Biochemist: Our target is the LpdD-like chaperone-like domain-containing protein from Lachnospiraceae, possibly just one domain of it: MKTFACNGEWRGRRITASVLVLDQGIRVDLYGGDLPHIGAVSAVSCDKRLETILFPGHREAALSESWAASLNRQTGMPVAVTAGIHYDGVTRADIEEIVKVTEEMRKQVMEKISLL

The starting binder is a nanobody: EVQLVESGGGLVQPGGSLRLSCAASGRTSGLDIQAWYRQAPGKGRELVAGISEDGRINYADSVKGRFTISRDNAKNTLYLQMNSLRPEDTAVYYCVALEIDRSGGGYDLTILRDYWGQGTLVTVSS

Backbone model:
């Protein structure tokens, strides 16, 4: 099995995707900001069913779900994604910027997986 | 450590061609995966083409049929032949190598290490 990390940044705080590539699956821990945590967990199984456990608000669930679905679609493997990114005092526009950072990170993760 | 140096960038008209080279030096044994990335102004870096450990070649959809990645192991050099260039291909092009570190012996976990060149600018403009 192989492991790597992909890093992004917003307002001086790191956002990290830690990736573990298994023979029969992919695990991703996506976290960062002012208070890294676990906000949502999403998994896509071999039968393409997506399941999510929500600890905080909807934005982290959408994030873990999009990563899990995208990586499952790319690889055909089961995927589990944990997401927890928190920034203090953010506006709606700030959240959109943070999401764009994570989308660029996802693209980079998918590209690296394609080289494996 | 590994050092990667790109060359061959420049200004070219739409429809033209360029060939990029990337010379590797230092500890070059064990460079398992080699790739070209690019970064257009105001955009993130993106994979252009790569050679996997088993020799499988991948291209971004935007360059398929126009670009060809190759390598010369005797010279430790990676190439990117770029044909039918478009203004959208304007970017800094980076040579990248991923090392798979297997030094742990009986451990199942391996770590990928990235090595990046400084980049070479390609400008496609009329």
């Amino acid at each position: 099995m192989k492991t790597f990390a992909c890093n992004g940044e917003w307002r001086g705080r790191r956002i990290t995707a830690s990736v573990l590539v298994l023979d029969q699956g992919i695990r991703v821990d996506l976290y960062g900001g002012d208070l890294p945590h676990i906000g949502a967990v999403s998994a896509v199984s071999c039968d393409k069913r997506l399941e999510t456990i929500l600890f905080p608000g909807h934005r982290e669930a959408a994030l873990s779900e999009s990563w899990a679905a995208s990586l499952n679609r790319q690889t055909g493997m089961p995927v589990a994604v944990t997401a927890g990114i928190h920034y203090d005092g953010v506006t709606r526009a700030d959240i959109e910027e943070i999401v764009k950072v994570t989308e660029e990170m996802r693209k980079q993760v998918m590209e690296k997986i394609s080289l494996l | 450590e590994v050092q990667l140096v790109e060359s061959g960038g420049g200004l070219v008209q739409p429809g033209g061609s360029l060939r990029l080279s990337c010379a590797a030096s230092g500890r070059t044994s064990g460079l398992d995966i080699q790739a070209w990335y690019r970064q257009a102004p105001g955009k993130g870096r993106e994979l252009v083409a790569g050679i996997s450990e088993d020799g499988r070649i991948n291209y971004a959809d935007s360059v398929k049929g126009r670009f060809t990645i190759s390598r010369d192991n005797a010279k430790n050099t990676l190439y990117l032949q770029m044909n039918s260039l478009r203004p959208e291909d304007t970017a800094v092009y980076y040579c990248v190598a991923l090392e798979i570190d297997r030094s742990g012996g009986g451990y199942d976990l391996t770590i990928l290490r990235d090595y990046w060149g400084q980049g070479t600018l390609v400008t496609v403009s009329s």

Where do they meet?

Structural biologist: All structures and outcomes here are computed, so treat them as plausible estimates rather than measurements. Numbering runs sequentially along each chain. The binder's CDR3 loop pairs backbone to backbone with the target's first strand, at Met1 and Thr3. CDR1, CDR2 and framework residues meet the target's terminal helix around Leu115.

Biochemist: Take A35Y with D114Y. Binder Ala35 grazes target Leu115, and binder Asp114 forms a salt bridge with target Lys112. How does binding change?

Structural biologist: Predicted binding weakens sharply, and no reliable pose emerges. Losing the charge pair may contribute. The starting design remains our baseline.

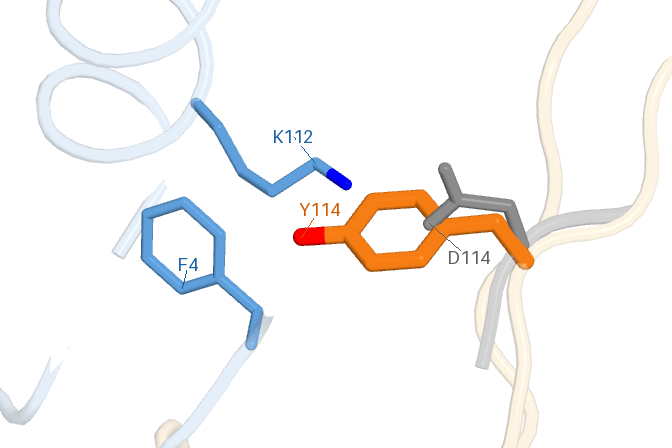
D114Y overlaid on the baseline pose near target Phe4 and Lys112, with the old side chain gray, the new one orange and target residues blue. These views use one predicted model apiece and draw its polar contacts as dashes; the description keeps to bonds found in a majority of the models.

Biochemist: Binder Thr110 makes backbone hydrogen bonds with target Met1 and Thr3. Would T110E with D114Y beat the baseline?

Structural biologist: Probably not; it should fall far short. Its placement is uncertain, and suspicion falls on the repeated tyrosine, which cannot form a salt bridge.

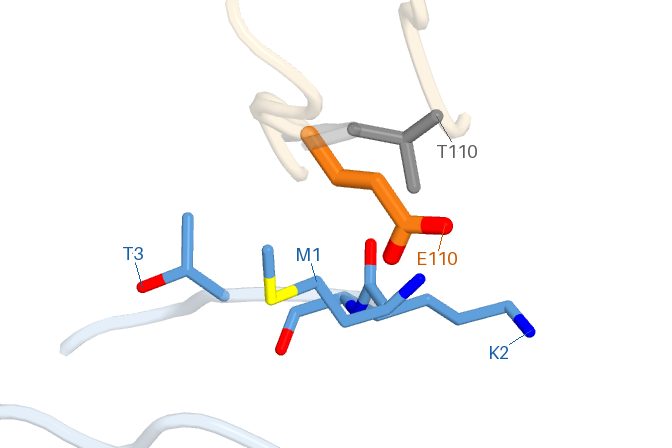
T110E on the baseline pose, beside target Met1, Lys2 and Thr3.

Biochemist: Binder Ile33 rests against target Leu115 and Leu116. Binder Leu112 contacts target Phe4 and Leu116 and pairs with Thr3's backbone. Does I33R with L112Y gain affinity?

Structural biologist: No, predicted affinity plunges, leaving no trustworthy contacts. A charge and a bulky polar ring may suit this greasy patch poorly.

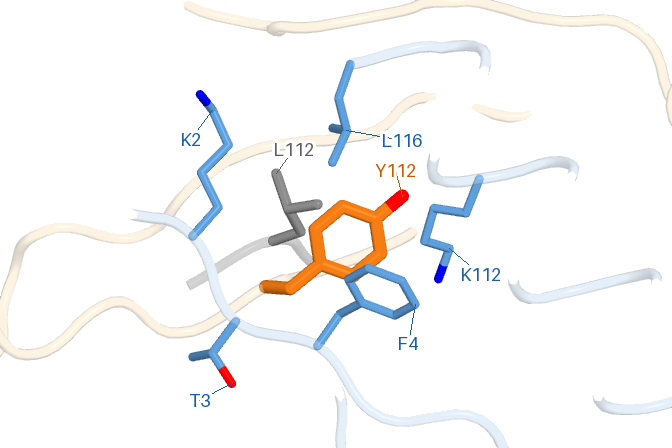
L112Y on the baseline pose, near target Phe4 and Leu116.

Biochemist: Binder Ser52 hydrogen-bonds to target Leu115's backbone. What does S52Y do alongside T110E at the strand pairing?

Structural biologist: Modelled binding is much weaker, with no settled pose. Tyrosine may be too long to replace serine's close-range bond.

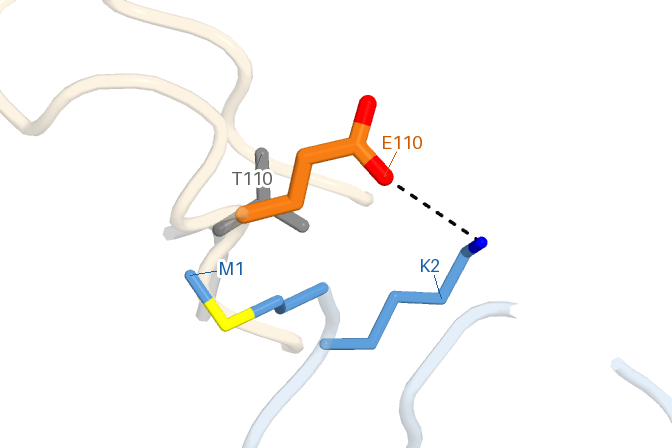
T110E beside target Met1 and Lys2.

Biochemist: Binder Leu31 has no steady contact, while binder Asn58 hydrogen-bonds to target Ser114's backbone. If built, would L31I with N58H bind better?

Structural biologist: Probably not; it is predicted to trail badly. Without a dependable pose, the contacts don't explain why.

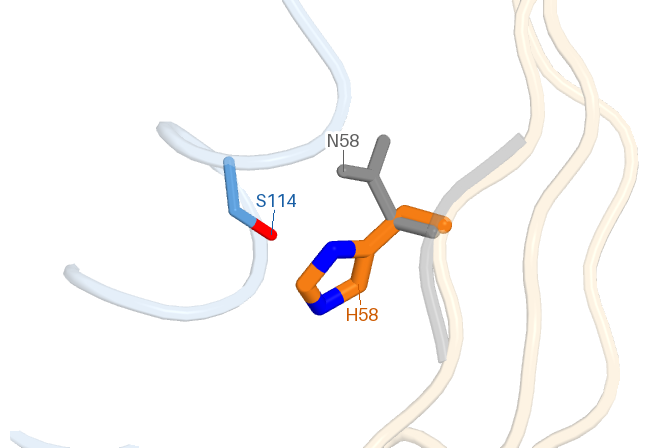
N58H on the baseline pose, beside target Ser114.

Biochemist: Binder Glu53 brushes target Leu115. Does affinity rise with E53R plus D114E, which lengthens the acid facing target Lys112?

Structural biologist: No, expected affinity drops steeply, and the pose is unresolved. Reversing a charge near a lysine-bearing site could be unfavorable, though neither edit is isolated.

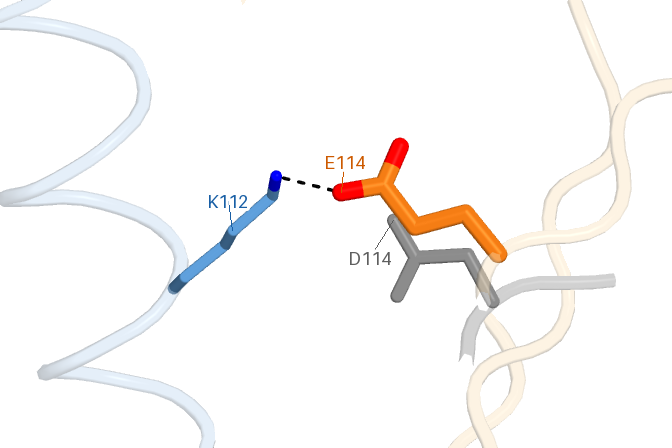
D114E beside target Lys112.

Biochemist: What about S52E with T110W, replacing the serine bonded to the target's helix and the threonine paired with its strand?

Structural biologist: Computed binding falls heavily, with no clear docking. Both side chains grow, perhaps disturbing hydrogen bonds that need a close approach.

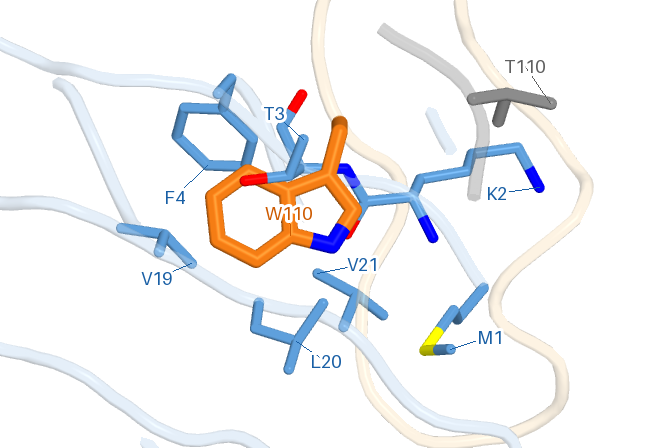
T110W on the baseline pose, near target Met1, Lys2, Thr3 and Leu20.

Biochemist: Would I33M with S52M outperform the baseline? Both original residues touch target Leu115.

Structural biologist: Probably not; it looks far worse and cannot be placed reliably. Two long methionines might crowd the helix end.

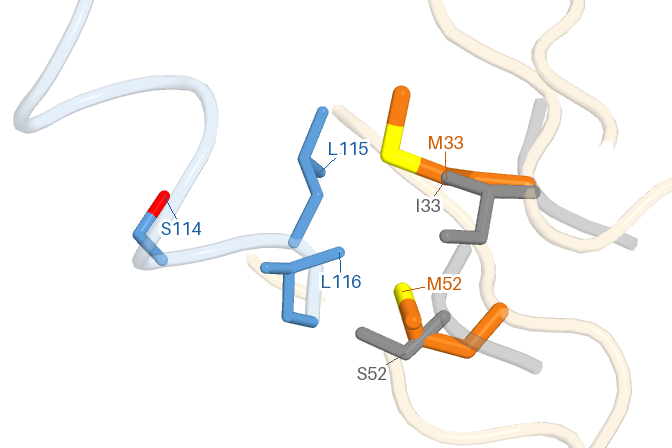
I33M and S52M on the baseline pose, by target Ser114, Leu115 and Leu116.

Biochemist: Does I33Y with T110V improve affinity? Those positions meet the target's terminal leucines and first strand, respectively.

Structural biologist: No, predicted affinity is much lower, and the arrangement is uncertain. Valine resembles threonine in shape, so tyrosine's bulk is my tentative suspect.

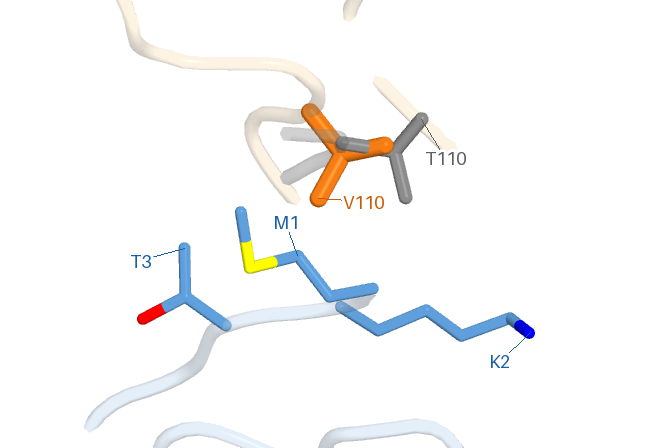
T110V on the baseline pose, beside target Met1, Lys2 and Thr3.

Biochemist: Consider A35Y with L112V, changing the alanine near target Leu115 and the leucine against target Phe4 and Leu116. What is the effect?

Structural biologist: A large predicted loss, without a credible pose. Tyrosine could overfill one space while valine underfills the other.

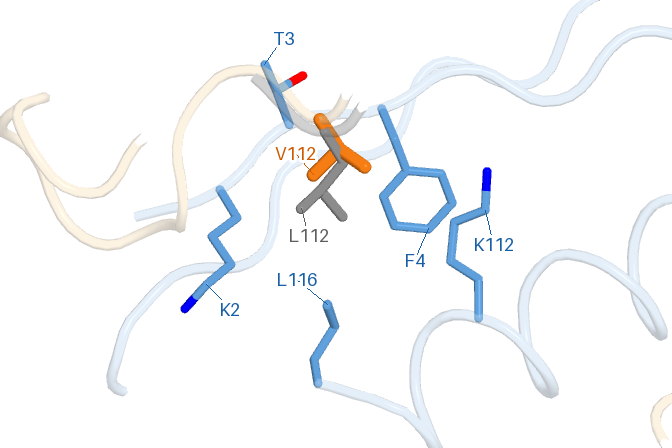
L112V on the baseline pose, near target Phe4 and Leu116.

Biochemist: Binder Leu98 leans on target Lys112. Would L98T, with I33M beside the target's terminal leucines, beat the baseline?

Structural biologist: Most likely it would lag far behind. No pose is convincing, but the shorter, polar threonine may sacrifice hydrophobic contact.

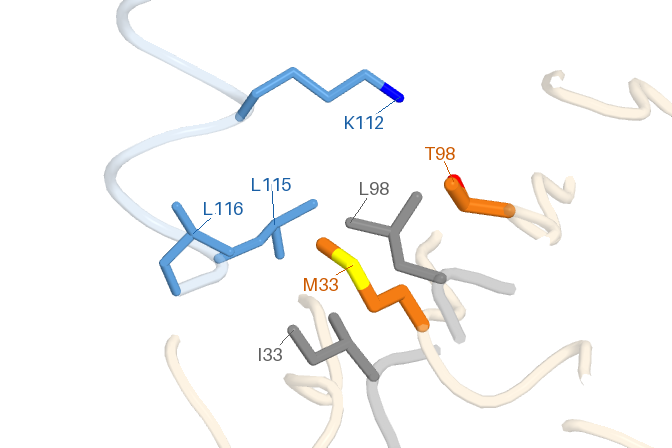
I33M and L98T near target Lys112, Leu115 and Leu116.

Biochemist: Binder Ile111 lies against target Thr3. Is I111V with that same I33M a gain?

Structural biologist: No, modelled affinity falls greatly, with placement again unclear. Every design containing Met33 has fared badly, which implicates it without proving the case.

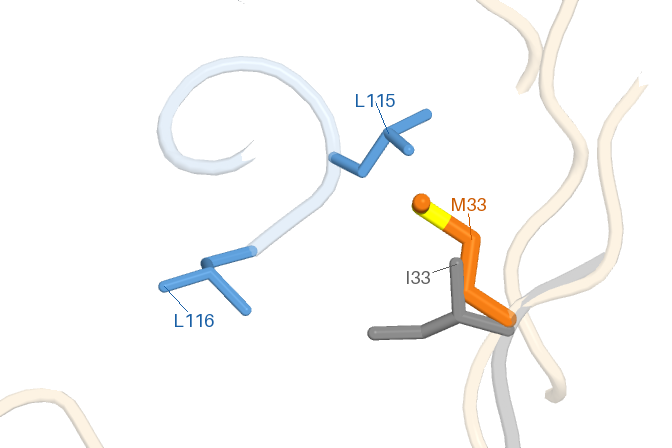
I33M on the baseline pose, beside target Leu115 and Leu116.

Biochemist: What happens when N58H joins D114E, altering the hydrogen bond to target Ser114 and the bridge to target Lys112?

Structural biologist: Expected binding weakens severely, and no firm pose remains. Each edit has appeared in another losing pair, so I cannot separate them.

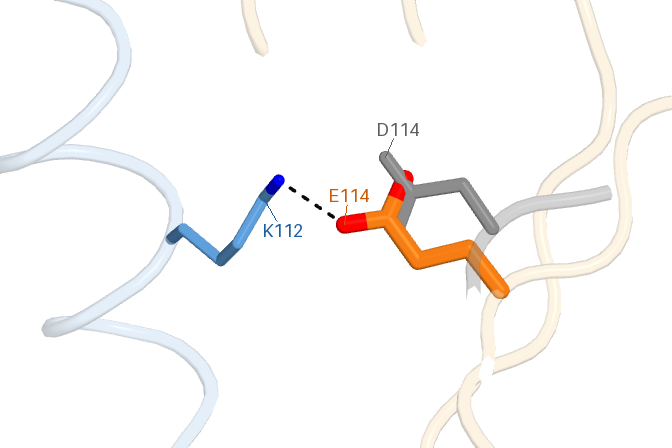
D114E beside target Lys112.

Biochemist: Binder Ala35 and Gly50 both skim target Leu115. Would A35M with G50V bind better?

Structural biologist: Probably not; the prediction is far poorer, with no dependable geometry. Light contact need not mean there is room for larger side chains.

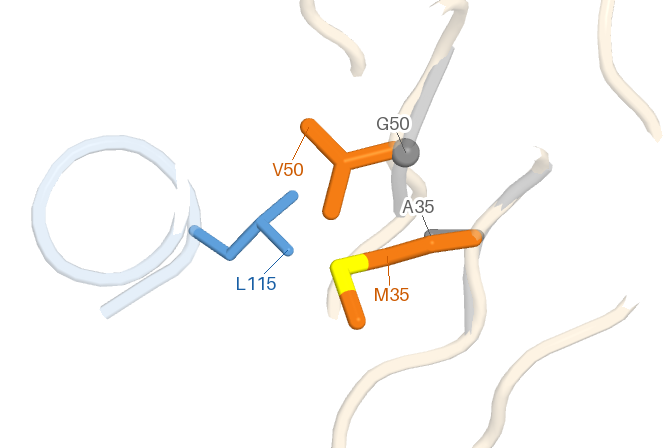
A35M and G50V on the baseline pose, around target Leu115.

Biochemist: Does T110E with D114E raise affinity? The threonine pairs with target Met1 and Thr3, and the aspartate bridges to target Lys112.

Structural biologist: Yes, predicted affinity improves greatly, and this becomes the baseline. Binder Glu110 keeps the backbone bonds and adds packing and a salt bridge with target Lys2. Binder Glu114 both bridges to and lies against target Lys112, which binder Leu98 stops contacting. Binder Glu53 also bridges to Lys2, while binder Ser52 gains a bond to target Ser114's backbone and contact with Leu115.

Glutamate's charge and reach plausibly suit these lysines. The earlier T110E with D114Y design differs only at 114, so glutamate is clearly favored over tyrosine there. Both glutamate edits lose in other pairings, so either those partners are harmful or the two need each other.

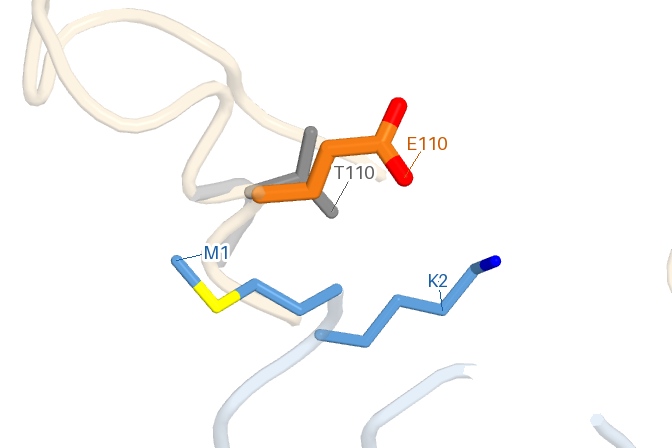
T110E beside target Met1 and Lys2.

Biochemist: On this baseline, binder Leu109 contacts target Met1 and Thr3, and binder Ile111 also contacts Thr3. How does L109E with I111Q affect binding?

Structural biologist: Predicted strength is about the same, so the baseline stays. Glu109 hydrogen-bonds to and rests on target Thr3 but leaves Met1, while Gln111 hardly reaches Thr3. Binder Ala35 and Leu98 gain contact with target Leu115, and binder Glu110 loses its salt bridge. The gains and losses may cancel.

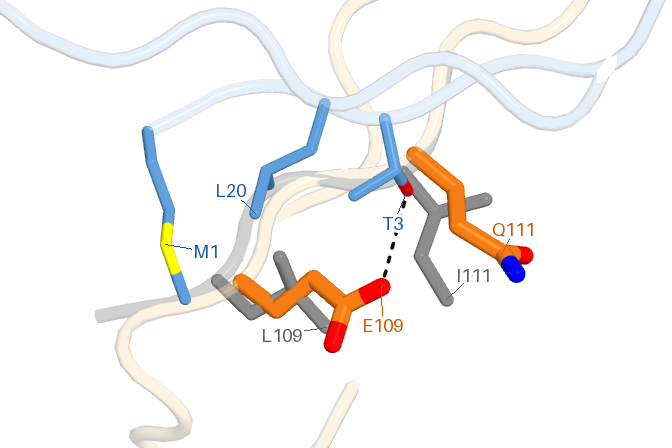
L109E and I111Q near target Met1, Thr3 and Leu20.

Biochemist: Binder Ile33 now rests on target Leu115, and binder Ile100 just brushes target Lys2. Would I33A with I100L beat the baseline?

Structural biologist: Most likely, yes, and both edits carry forward. Ala33 still contacts Leu115, and Leu100 settles against Lys2. Binder Leu98 gains contact with target Leu115, and binder Asp108 a backbone bond with target Met1. Binder Ser52 loses its added contacts, and Glu53 its bridge. Less bulk at the helix or a better fit along the lysine could explain the gain.

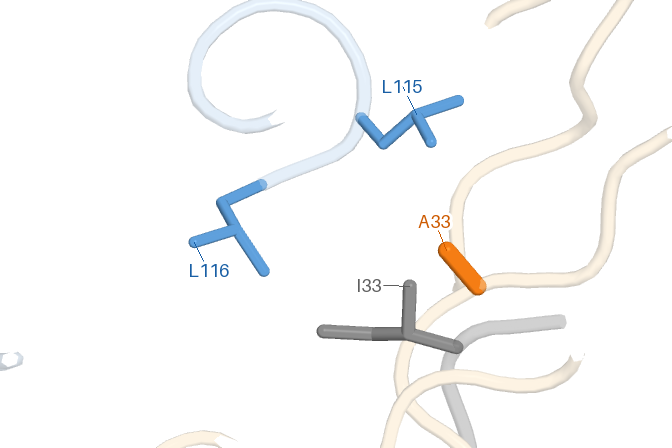
I33A beside target Leu115 and Leu116.

Biochemist: Does A35Y with D108L improve affinity? Binder Ala35 now sits against target Leu115, and Asp108 has that backbone bond to target Met1.

Structural biologist: No, computed affinity drops sharply, with no reliable pose. Every enlargement of Ala35 accompanies a large loss, suggesting crowding, although D108L may contribute.

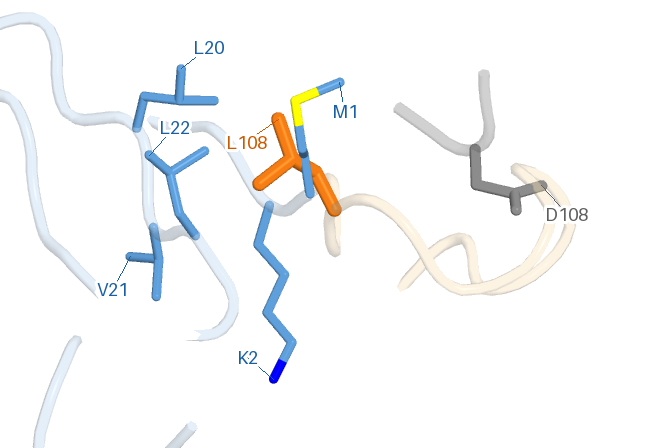
D108L on the baseline pose, near target Met1, Lys2 and Leu20.

Biochemist: Which design is best overall?

Structural biologist: The one carrying I33A, I100L, T110E and D114E. It is predicted to bind far better than the start, with moderate confidence in its interface: EVQLVESGGGLVQPGGSLRLSCAASGRTSGLDAQAWYRQAPGKGRELVAGISEDGRINYADSVKGRFTISRDNAKNTLYLQMNSLRPEDTAVYYCVALELDRSGGGYDLEILREYWGQGTLVTVSS

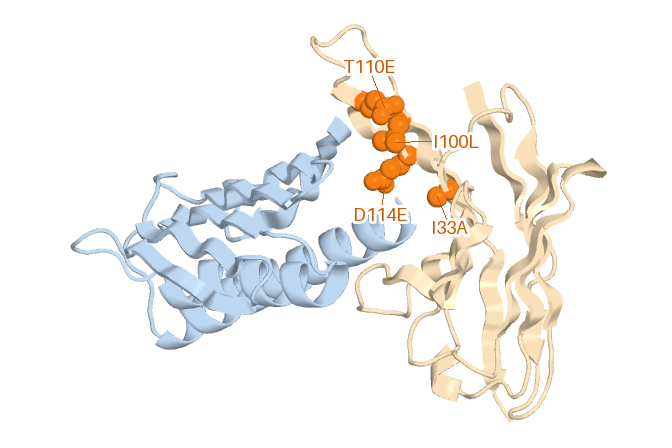
The final complex, with the target pale blue, the binder pale orange and side chains changed from the start as orange spheres.

Biochemist: So what does this target want from a binder?

Structural biologist: The predictions favor backbone pairing from binder positions 108, 110 and 112 to target Met1 and Thr3. They favor leucine at binder 112 against target Phe4 and Leu116, and leucine at 100 along target Lys2. Glutamates at binder 110 and 114 do well together, though only the bridge from 114 to target Lys112 persists in the final model. Binder 109 and 111 tolerate the polar pair tried.

At the helix, they favor small binder residues around target Leu115, namely Ala33, Ala35, Gly50 and the hydrogen-bonding Ser52, with Leu47 and Leu98 adding hydrophobic contact. Binder Glu46 bridges to target Lys107, and binder Arg56 bonds to target Ser114's backbone.

They argue against bulk around target Leu115, losing the acid at binder 114, and replacing binder Glu53, Asn58 or Leu112 as tried here. Since edits always come in pairs, most of these single-position preferences remain inferences.